# Substitutions in a nanobody against a DUF892 family protein

The target was a DUF892 family protein from Alphaproteobacteria.

Target sequence: MTDLEDRLERFETLTAECELITQLATDSTKREFYLKLAEQCRQLAVDLRQEIATKADATKTAATKAAA

Starting nanobody, numbered sequentially rather than by an antibody scheme: QVQLQESGGGLVQAGGSLRLSCAASGRTSRINAMGWFRQAPGKEREFVATITLSLGATYYTDSVKGRFTISRDNAKNTVYLQMNSLKPDDTAVYYCAALRRLSIGIFEPEAYDYWGQGTQVTVSS

Backbone model:
């Protein structure tokens, strides 16, 4: 979980940086490149966020079962 | 906590050059941009330059474009401001600043989480 959470934060940071570059770019080719990169990084963060949630649910289920 | 330590300030004649350094220490893993602001007597602190630490994007205030260059050494958590063609109007206390969350607010002092104590730059005519 800590390793996955660390990777999630890195992708969130990279997404924010790409979005900043996109907002400030004056060249349309540069803007389009970083916009697409931001979308890819955002999707990776979404997928990782789902994986973290899935593993958290599995842990809670296992802990409840052990306590019973 | 993060500590920022500036160095390299001083007195220089107009047209001269100075290189400022800012070393970051402490809990630096979450710093995503570092930059420089300056404050002349009787004026508000103004944005000078910033660099993002992941992709290395640089931004400058208009009055320093072409004269100042910001750069970084991520291995040492240090940023530099190379100041060429200095003018008396560049006279100010220069502050290093570090920011955790990247946003369009990188041009505003309020967005920066950590500050150095400042180094004086004086440009004589």
């Amino acid at each position: 979980m800590t390793d996955l959470e660390d990777r999630l934060e890195r992708f969130e940071t990279l997404t924010a940086e790409c979005e900043l570059i996109t907002q400030l770019a004056t060249d349309s080719t540069k803007r389009e490149f970083y916009l697409k990169l931001a979308e890819q990084c955002r999707q990776l963060a979404v997928d990782l966020r789902q994986e973290i949630a899935t593993k958290a649910d599995a842990t809670k289920t296992a802990a409840t079962k052990a306590a019973a | 906590q993060v500590q920022l330590q500036e160095s390299g300030g001083g007195l220089v004649q107009a047209g001269g050059s100075l290189r400022l350094s800012c070393a970051a220490s402490g809990r630096t893993s979450r710093i995503n941009a570092m930059g420089w602001f300056r404050q002349a007597p009787g004026k508000e602190r103004e944005f000078v330059a910033t660099i993002t630490l992941s992709l290395g994007a640089t931004y400058y205030t208009d009055s320093v474009k072409g004269r100042f260059t910001i750069s970084r050494d991520n291995a040492k958590n240090t940023v530099y401001l190379q100041m060429n063609s200095l003018k008396p109007d560049d006279t100010a206390v220069y502050y290093c600043a570090a920011l955790r969350r990247l946003s369009i607010g990188i041009f505003e002092p309020e967005a920066y989480d950590y500050w150095g104590q400042g180094t004086q730059v004086t440009v004589s005519s």

All structures and effects on binding described here were computed, and none has been tested by experiment.

1. S103N changed a CDR3 serine that only grazed target L20. The variant ranked level with the starting design, which remained the template, meaning the best design so far and the basis for the next variant. Asparagine made equally little contact.

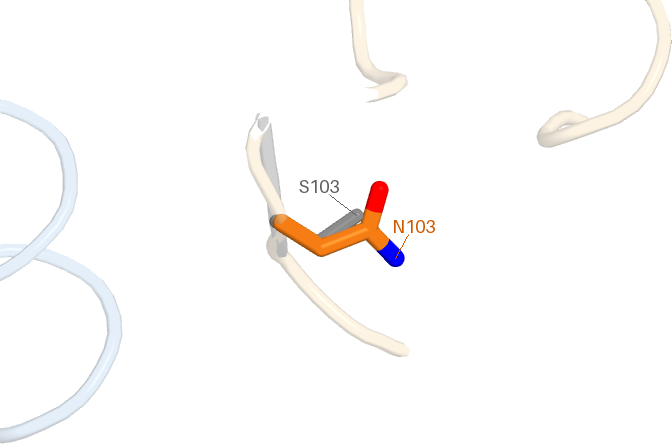
S103N, with the old side chain gray and the new one orange; target residues, blue in other close-ups, are too distant to be drawn. Here and below, any dashes link polar atoms that lie close in one sampled model; the text follows the consensus of the predictions, so the two can differ.

2. S54R replaced a CDR2 serine that brushed target L14 and E17. The predicted effect was neutral, and the substitution was not kept. Arginine rested against target T13 but came close to target R10, so repulsion between like charges may have cancelled the added contact.

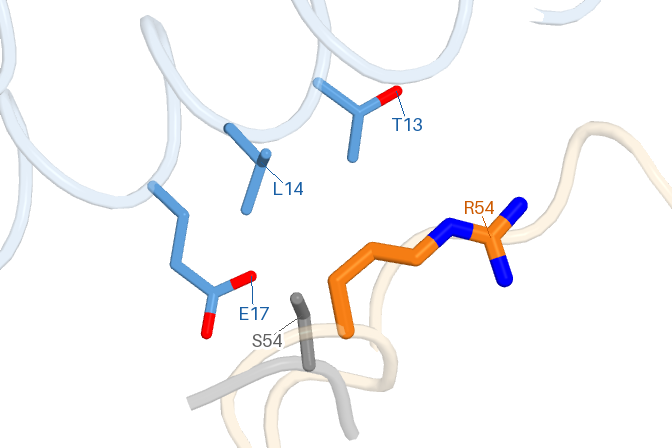
S54R beside target T13, L14 and E17.

3. L55H/Y59P altered two CDR2 residues: L55 lay against target L14 and E17 and made a backbone hydrogen bond to E17, while Y59 contacted target L24. The pair came out behind in the prediction. The nanobody could not be placed on the target with confidence, leaving its new contacts unknown. Histidine is more polar than leucine and proline constrains the backbone, so either could have been responsible.

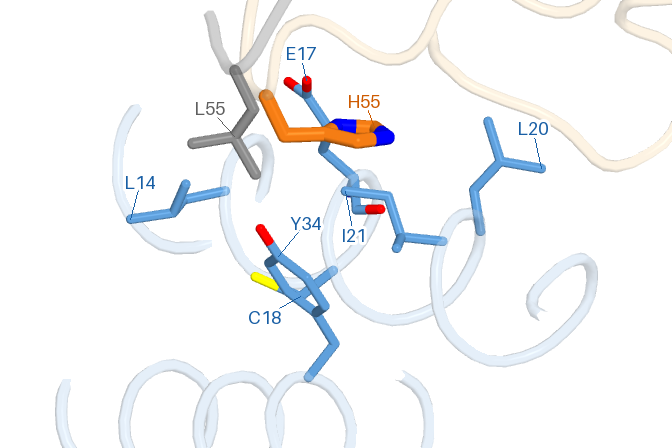
L55H, overlaid on the template's pose, among target L14, E17, C18, L20, I21 and Y34.

4. L53R changed a CDR2 leucine that had no consistent contact with the target. This variant ranked higher and became the template. Arginine formed a salt bridge with target E9, which apparently outweighed its proximity to the positive target R10. Elsewhere, binder S54 gained hydrogen bonds to target E17, one through the backbone, and binder L102 settled against target A16.

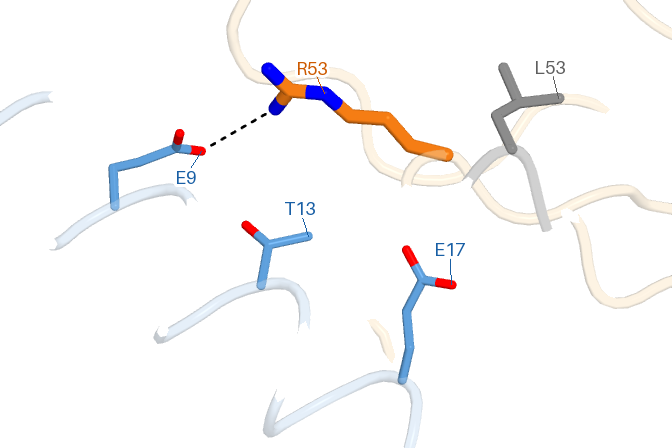
L53R with target E9, T13 and E17.

5. G56R replaced a CDR2 glycine in marginal contact with target E17. The ranking hardly moved, and the template kept its glycine. Arginine also only skimmed E17, a reminder that an opposite charge nearby does not guarantee a salt bridge.

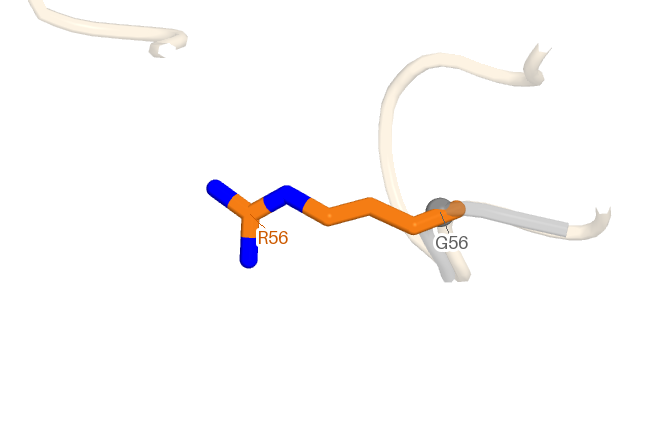
G56R, with no target residue near enough to be drawn.

6. R53L/S103R removed the arginine paired with target E9 and introduced one in CDR3, where serine had lightly touched target L20. The predicted effect was negative. No reliable pose emerged. Losing the salt bridge was a plausible cause, given variant 4, although the contribution of S103R could not be separated.

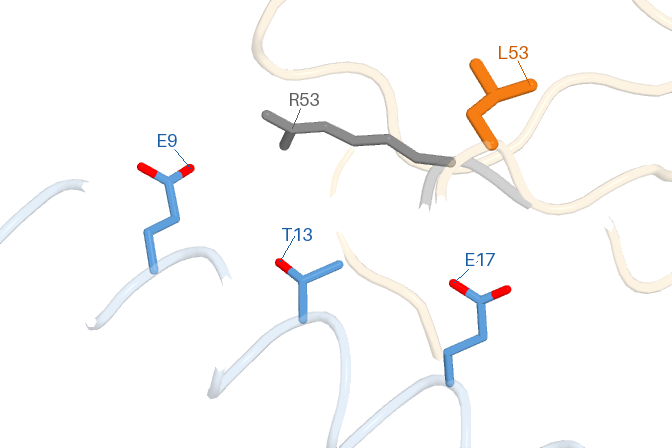
R53L near target E9, T13 and E17.

7. I104L exchanged the CDR3 isoleucine resting on target L24 for its isomer. It came out about even and was not adopted. Leucine reached target Q23 as well as L24, but the wider contact apparently added little.

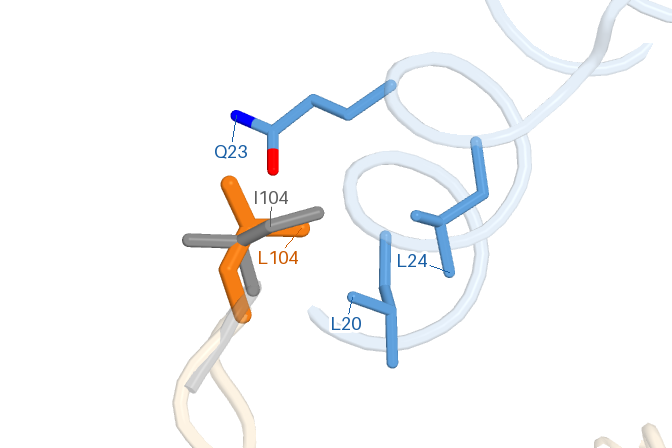
I104L alongside target L20, Q23 and L24.

8. R53I put a branched hydrophobic residue in place of the arginine that bridged to target E9 near target R10. The substitution was expected to hurt binding. Isoleucine found no stable partner, binder S54 lost a hydrogen bond to target E17, and binder L102 left target A16. Binder R30 formed a salt bridge with target E9 instead, which seemingly did not make up for those losses.

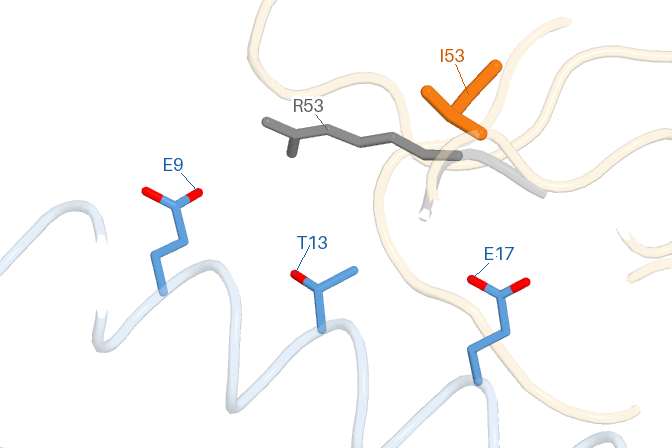
R53I with target E9, T13 and E17.

9. I106T changed a CDR3 isoleucine that leaned on target L20. The variant ranked lower. Its placement on the target was uncertain, so any explanation is tentative, but the smaller, more polar threonine may have been a poor partner for leucine or altered the loop's shape.

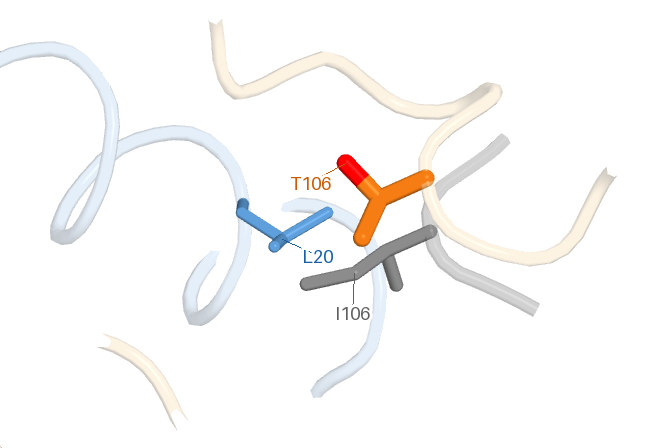
I106T next to target L20.

10. N32F replaced a CDR1 asparagine lying against target T13. It came out behind the template in the prediction. The modeled complex was too uncertain to assign contacts; possibly the large ring did not fit where a compact polar side chain had sat.

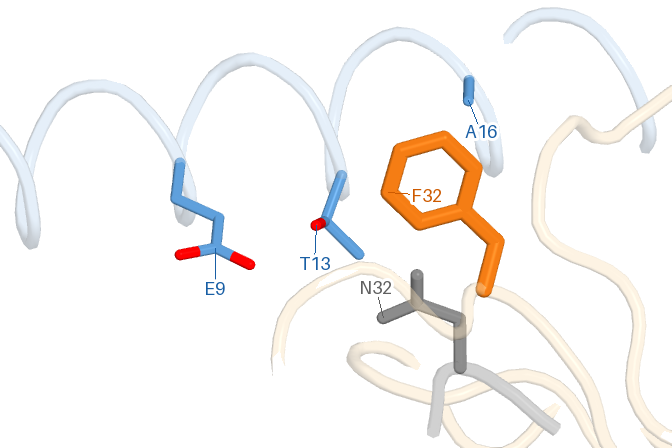
N32F near target E9, T13 and A16.

11. S54L replaced the CDR2 serine that now hydrogen-bonded to target E17 through both side chain and backbone. The variant ranked far higher and became the template, carrying L53R with it. Leucine kept the backbone bond and nestled against target R10, T13 and L14. Binder R53 also gained a hydrogen bond to target T13, and binder Y59 reached target L20. Covering the nonpolar parts of this patch was probably worth more than the hydroxyl's bond, and leucine did so without the charge that arginine had brought in variant 2.

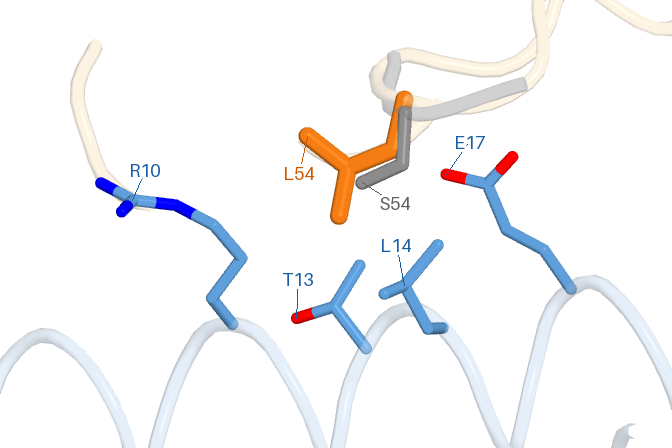
S54L among target R10, T13, L14 and E17.

12. S103G/I104R changed the CDR3 serine that grazed target L20 and the isoleucine that sat on target L24. The prediction was essentially unchanged, and neither was kept. Glycine remained peripheral, while arginine traded the hydrophobic contact for a hydrogen bond to the backbone of target Q23, perhaps an even exchange.

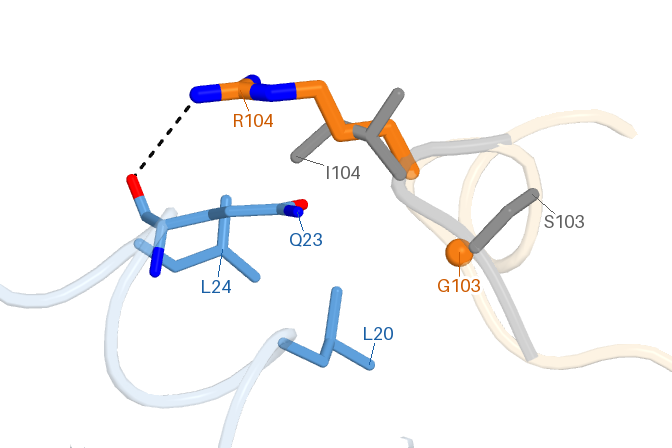
S103G/I104R with target L20, Q23 and L24.

13. I104V shortened the same isoleucine over target L24. The variant ranked alongside the template, which stayed in place. Valine contacted both target Q23 and L24, again suggesting a tolerant position.

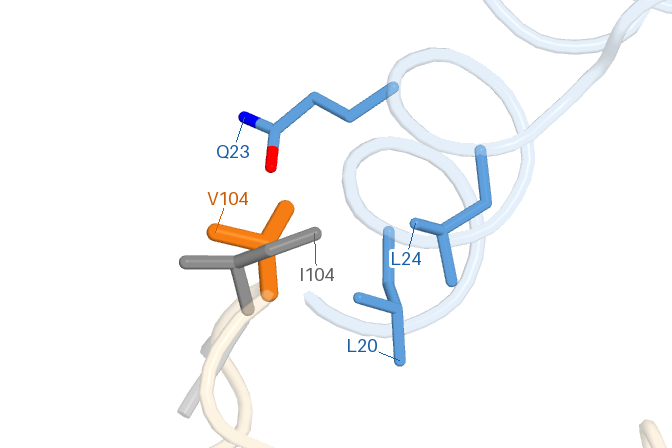
I104V beside target L20, Q23 and L24.

14. L55P replaced the CDR2 leucine that covered target L14 and E17 and made a backbone hydrogen bond to the latter. The predicted effect was strongly negative. There was no trustworthy pose to inspect. Proline lacks an amide hydrogen and restricts backbone angles, so it may have both removed that bond and distorted the loop.

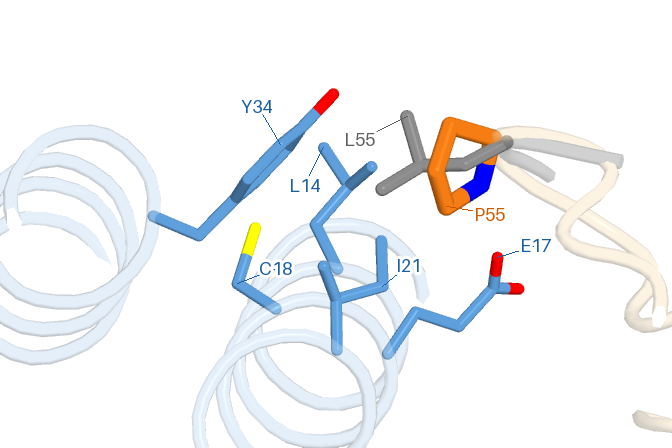
L55P, overlaid on the template's pose, with target L14, E17, C18, I21 and Y34.

15. N32Y enlarged the CDR1 asparagine, which in this template only brushed target E9, T13 and E17. The variant came out far behind in the prediction. Tyrosine lay against target A16, and binder I104 gained contact with target Q23. These contacts did not explain the drop, although together with N32F it suggested that the position disfavored aromatic bulk.

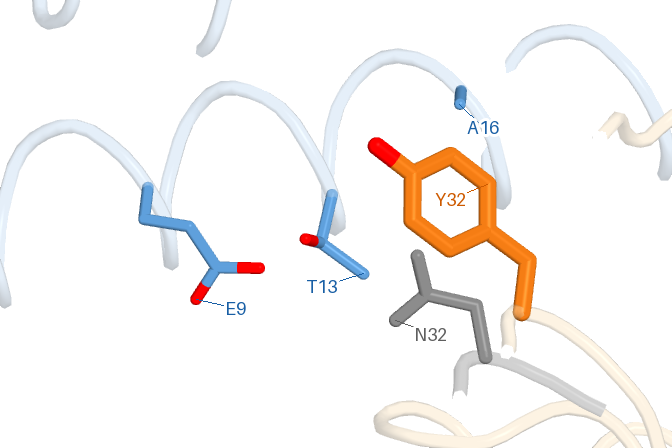
N32Y near target E9, T13 and A16.

16. R53I/I104V shortened the isoleucine on target L24 and removed an arginine that by now had a salt bridge to target E9, a hydrogen bond to target T13 and a backbone bond to target E17. The pair ranked far lower. Binder I53 scarcely reached target E17, binder V104 contacted only target Q23, and binder L54 lost target R10. Because I104V alone had been neutral on this template, losing the arginine was the likelier cause.

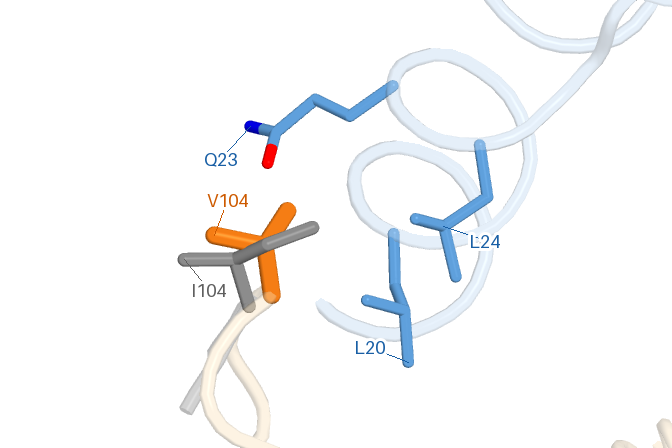
I104V from the paired substitution, with target L20, Q23 and L24.

17. L102I changed a CDR3 leucine seated on target A16 and E17. It was expected neither to help nor to hurt and was not carried forward. Isoleucine additionally reached target L20, and binder N32 gained a hydrogen bond to target E9 and contact with target T13. However, binder R53 lost its hydrogen bonds to target T13 and E17, so gains and losses may have balanced.

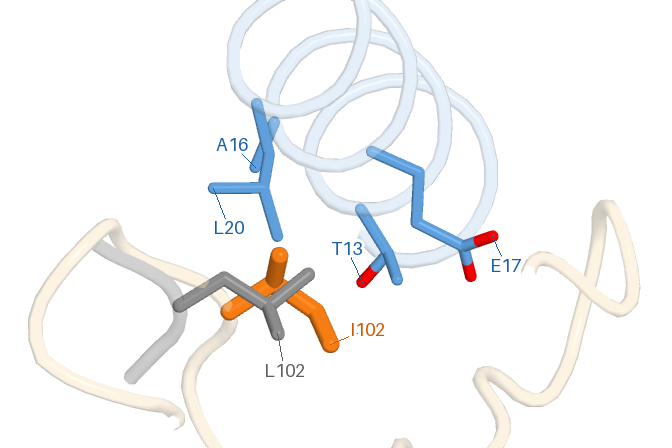
L102I among target T13, A16, E17 and L20.

18. L55I/Y59W changed the CDR2 leucine on target L14 and E17 and the tyrosine on target L20 and L24. The pair came out ahead in the prediction and became the template. Both new residues preserved the earlier contacts, including the backbone bond to target E17, and both added target I21. Binder L102 also gained target L20, and binder I104 gained target Q23. Fuller coverage of this hydrophobic surface probably helped, but neither substitution was tested alone.

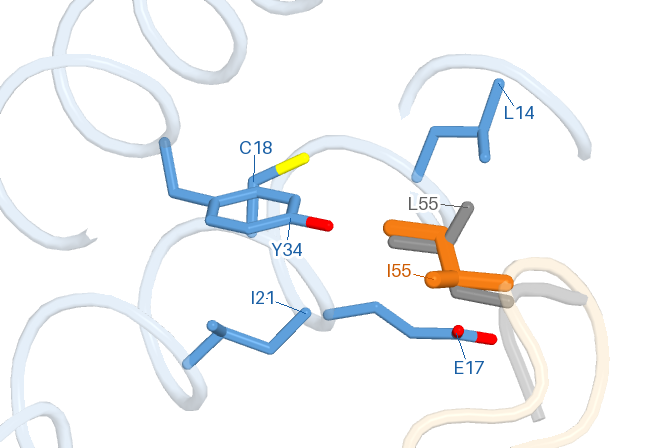
L55I with target L14, E17, C18, I21 and Y34.

The best design overall carried L53R/S54L/L55I/Y59W. It ranked far higher than the starting nanobody, and its interface was predicted with confidence.

Final sequence: QVQLQESGGGLVQAGGSLRLSCAASGRTSRINAMGWFRQAPGKEREFVATITRLIGATWYTDSVKGRFTISRDNAKNTVYLQMNSLKPDDTAVYYCAALRRLSIGIFEPEAYDYWGQGTQVTVSS

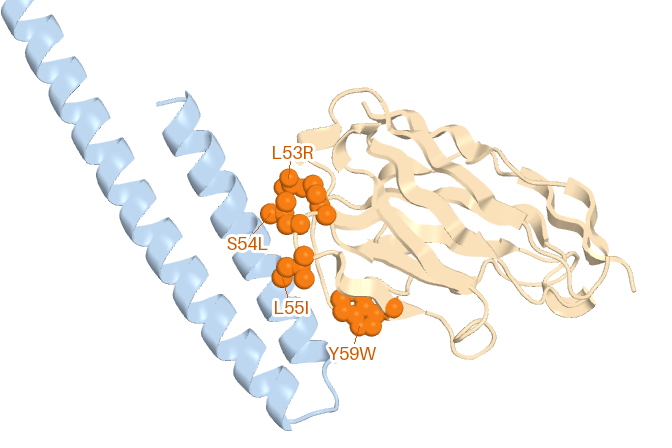
The final complex, with the target pale blue, the binder pale orange and the side chains that differ from the start as orange spheres.

Against this helical surface, the predictions favored an interface led by CDR2 and anchored on two target glutamates. Target E17 took a hydrogen bond from binder T52 and backbone bonds from binder positions 53 to 55. Target E9 was best served by arginine at binder position 53. Around those anchors, the predictions favored hydrophobic side chains: leucine at 54 over target R10, T13 and L14, and isoleucine at 55 together with tryptophan at 59, spanning target L14, L20, I21 and L24. Binder A57, L102, I104 and F107 completed the nonpolar cover, while positions 56, 102, 103 and 104 each tolerated some change without benefit.

The predictions argued against replacing binder R53 with an aliphatic residue, putting proline at 55, placing an aromatic ring at 32 or exchanging I106 for threonine. They rewarded added positive charge only where it formed a salt bridge, and favored added packing that left the backbone bonds to target E17 intact.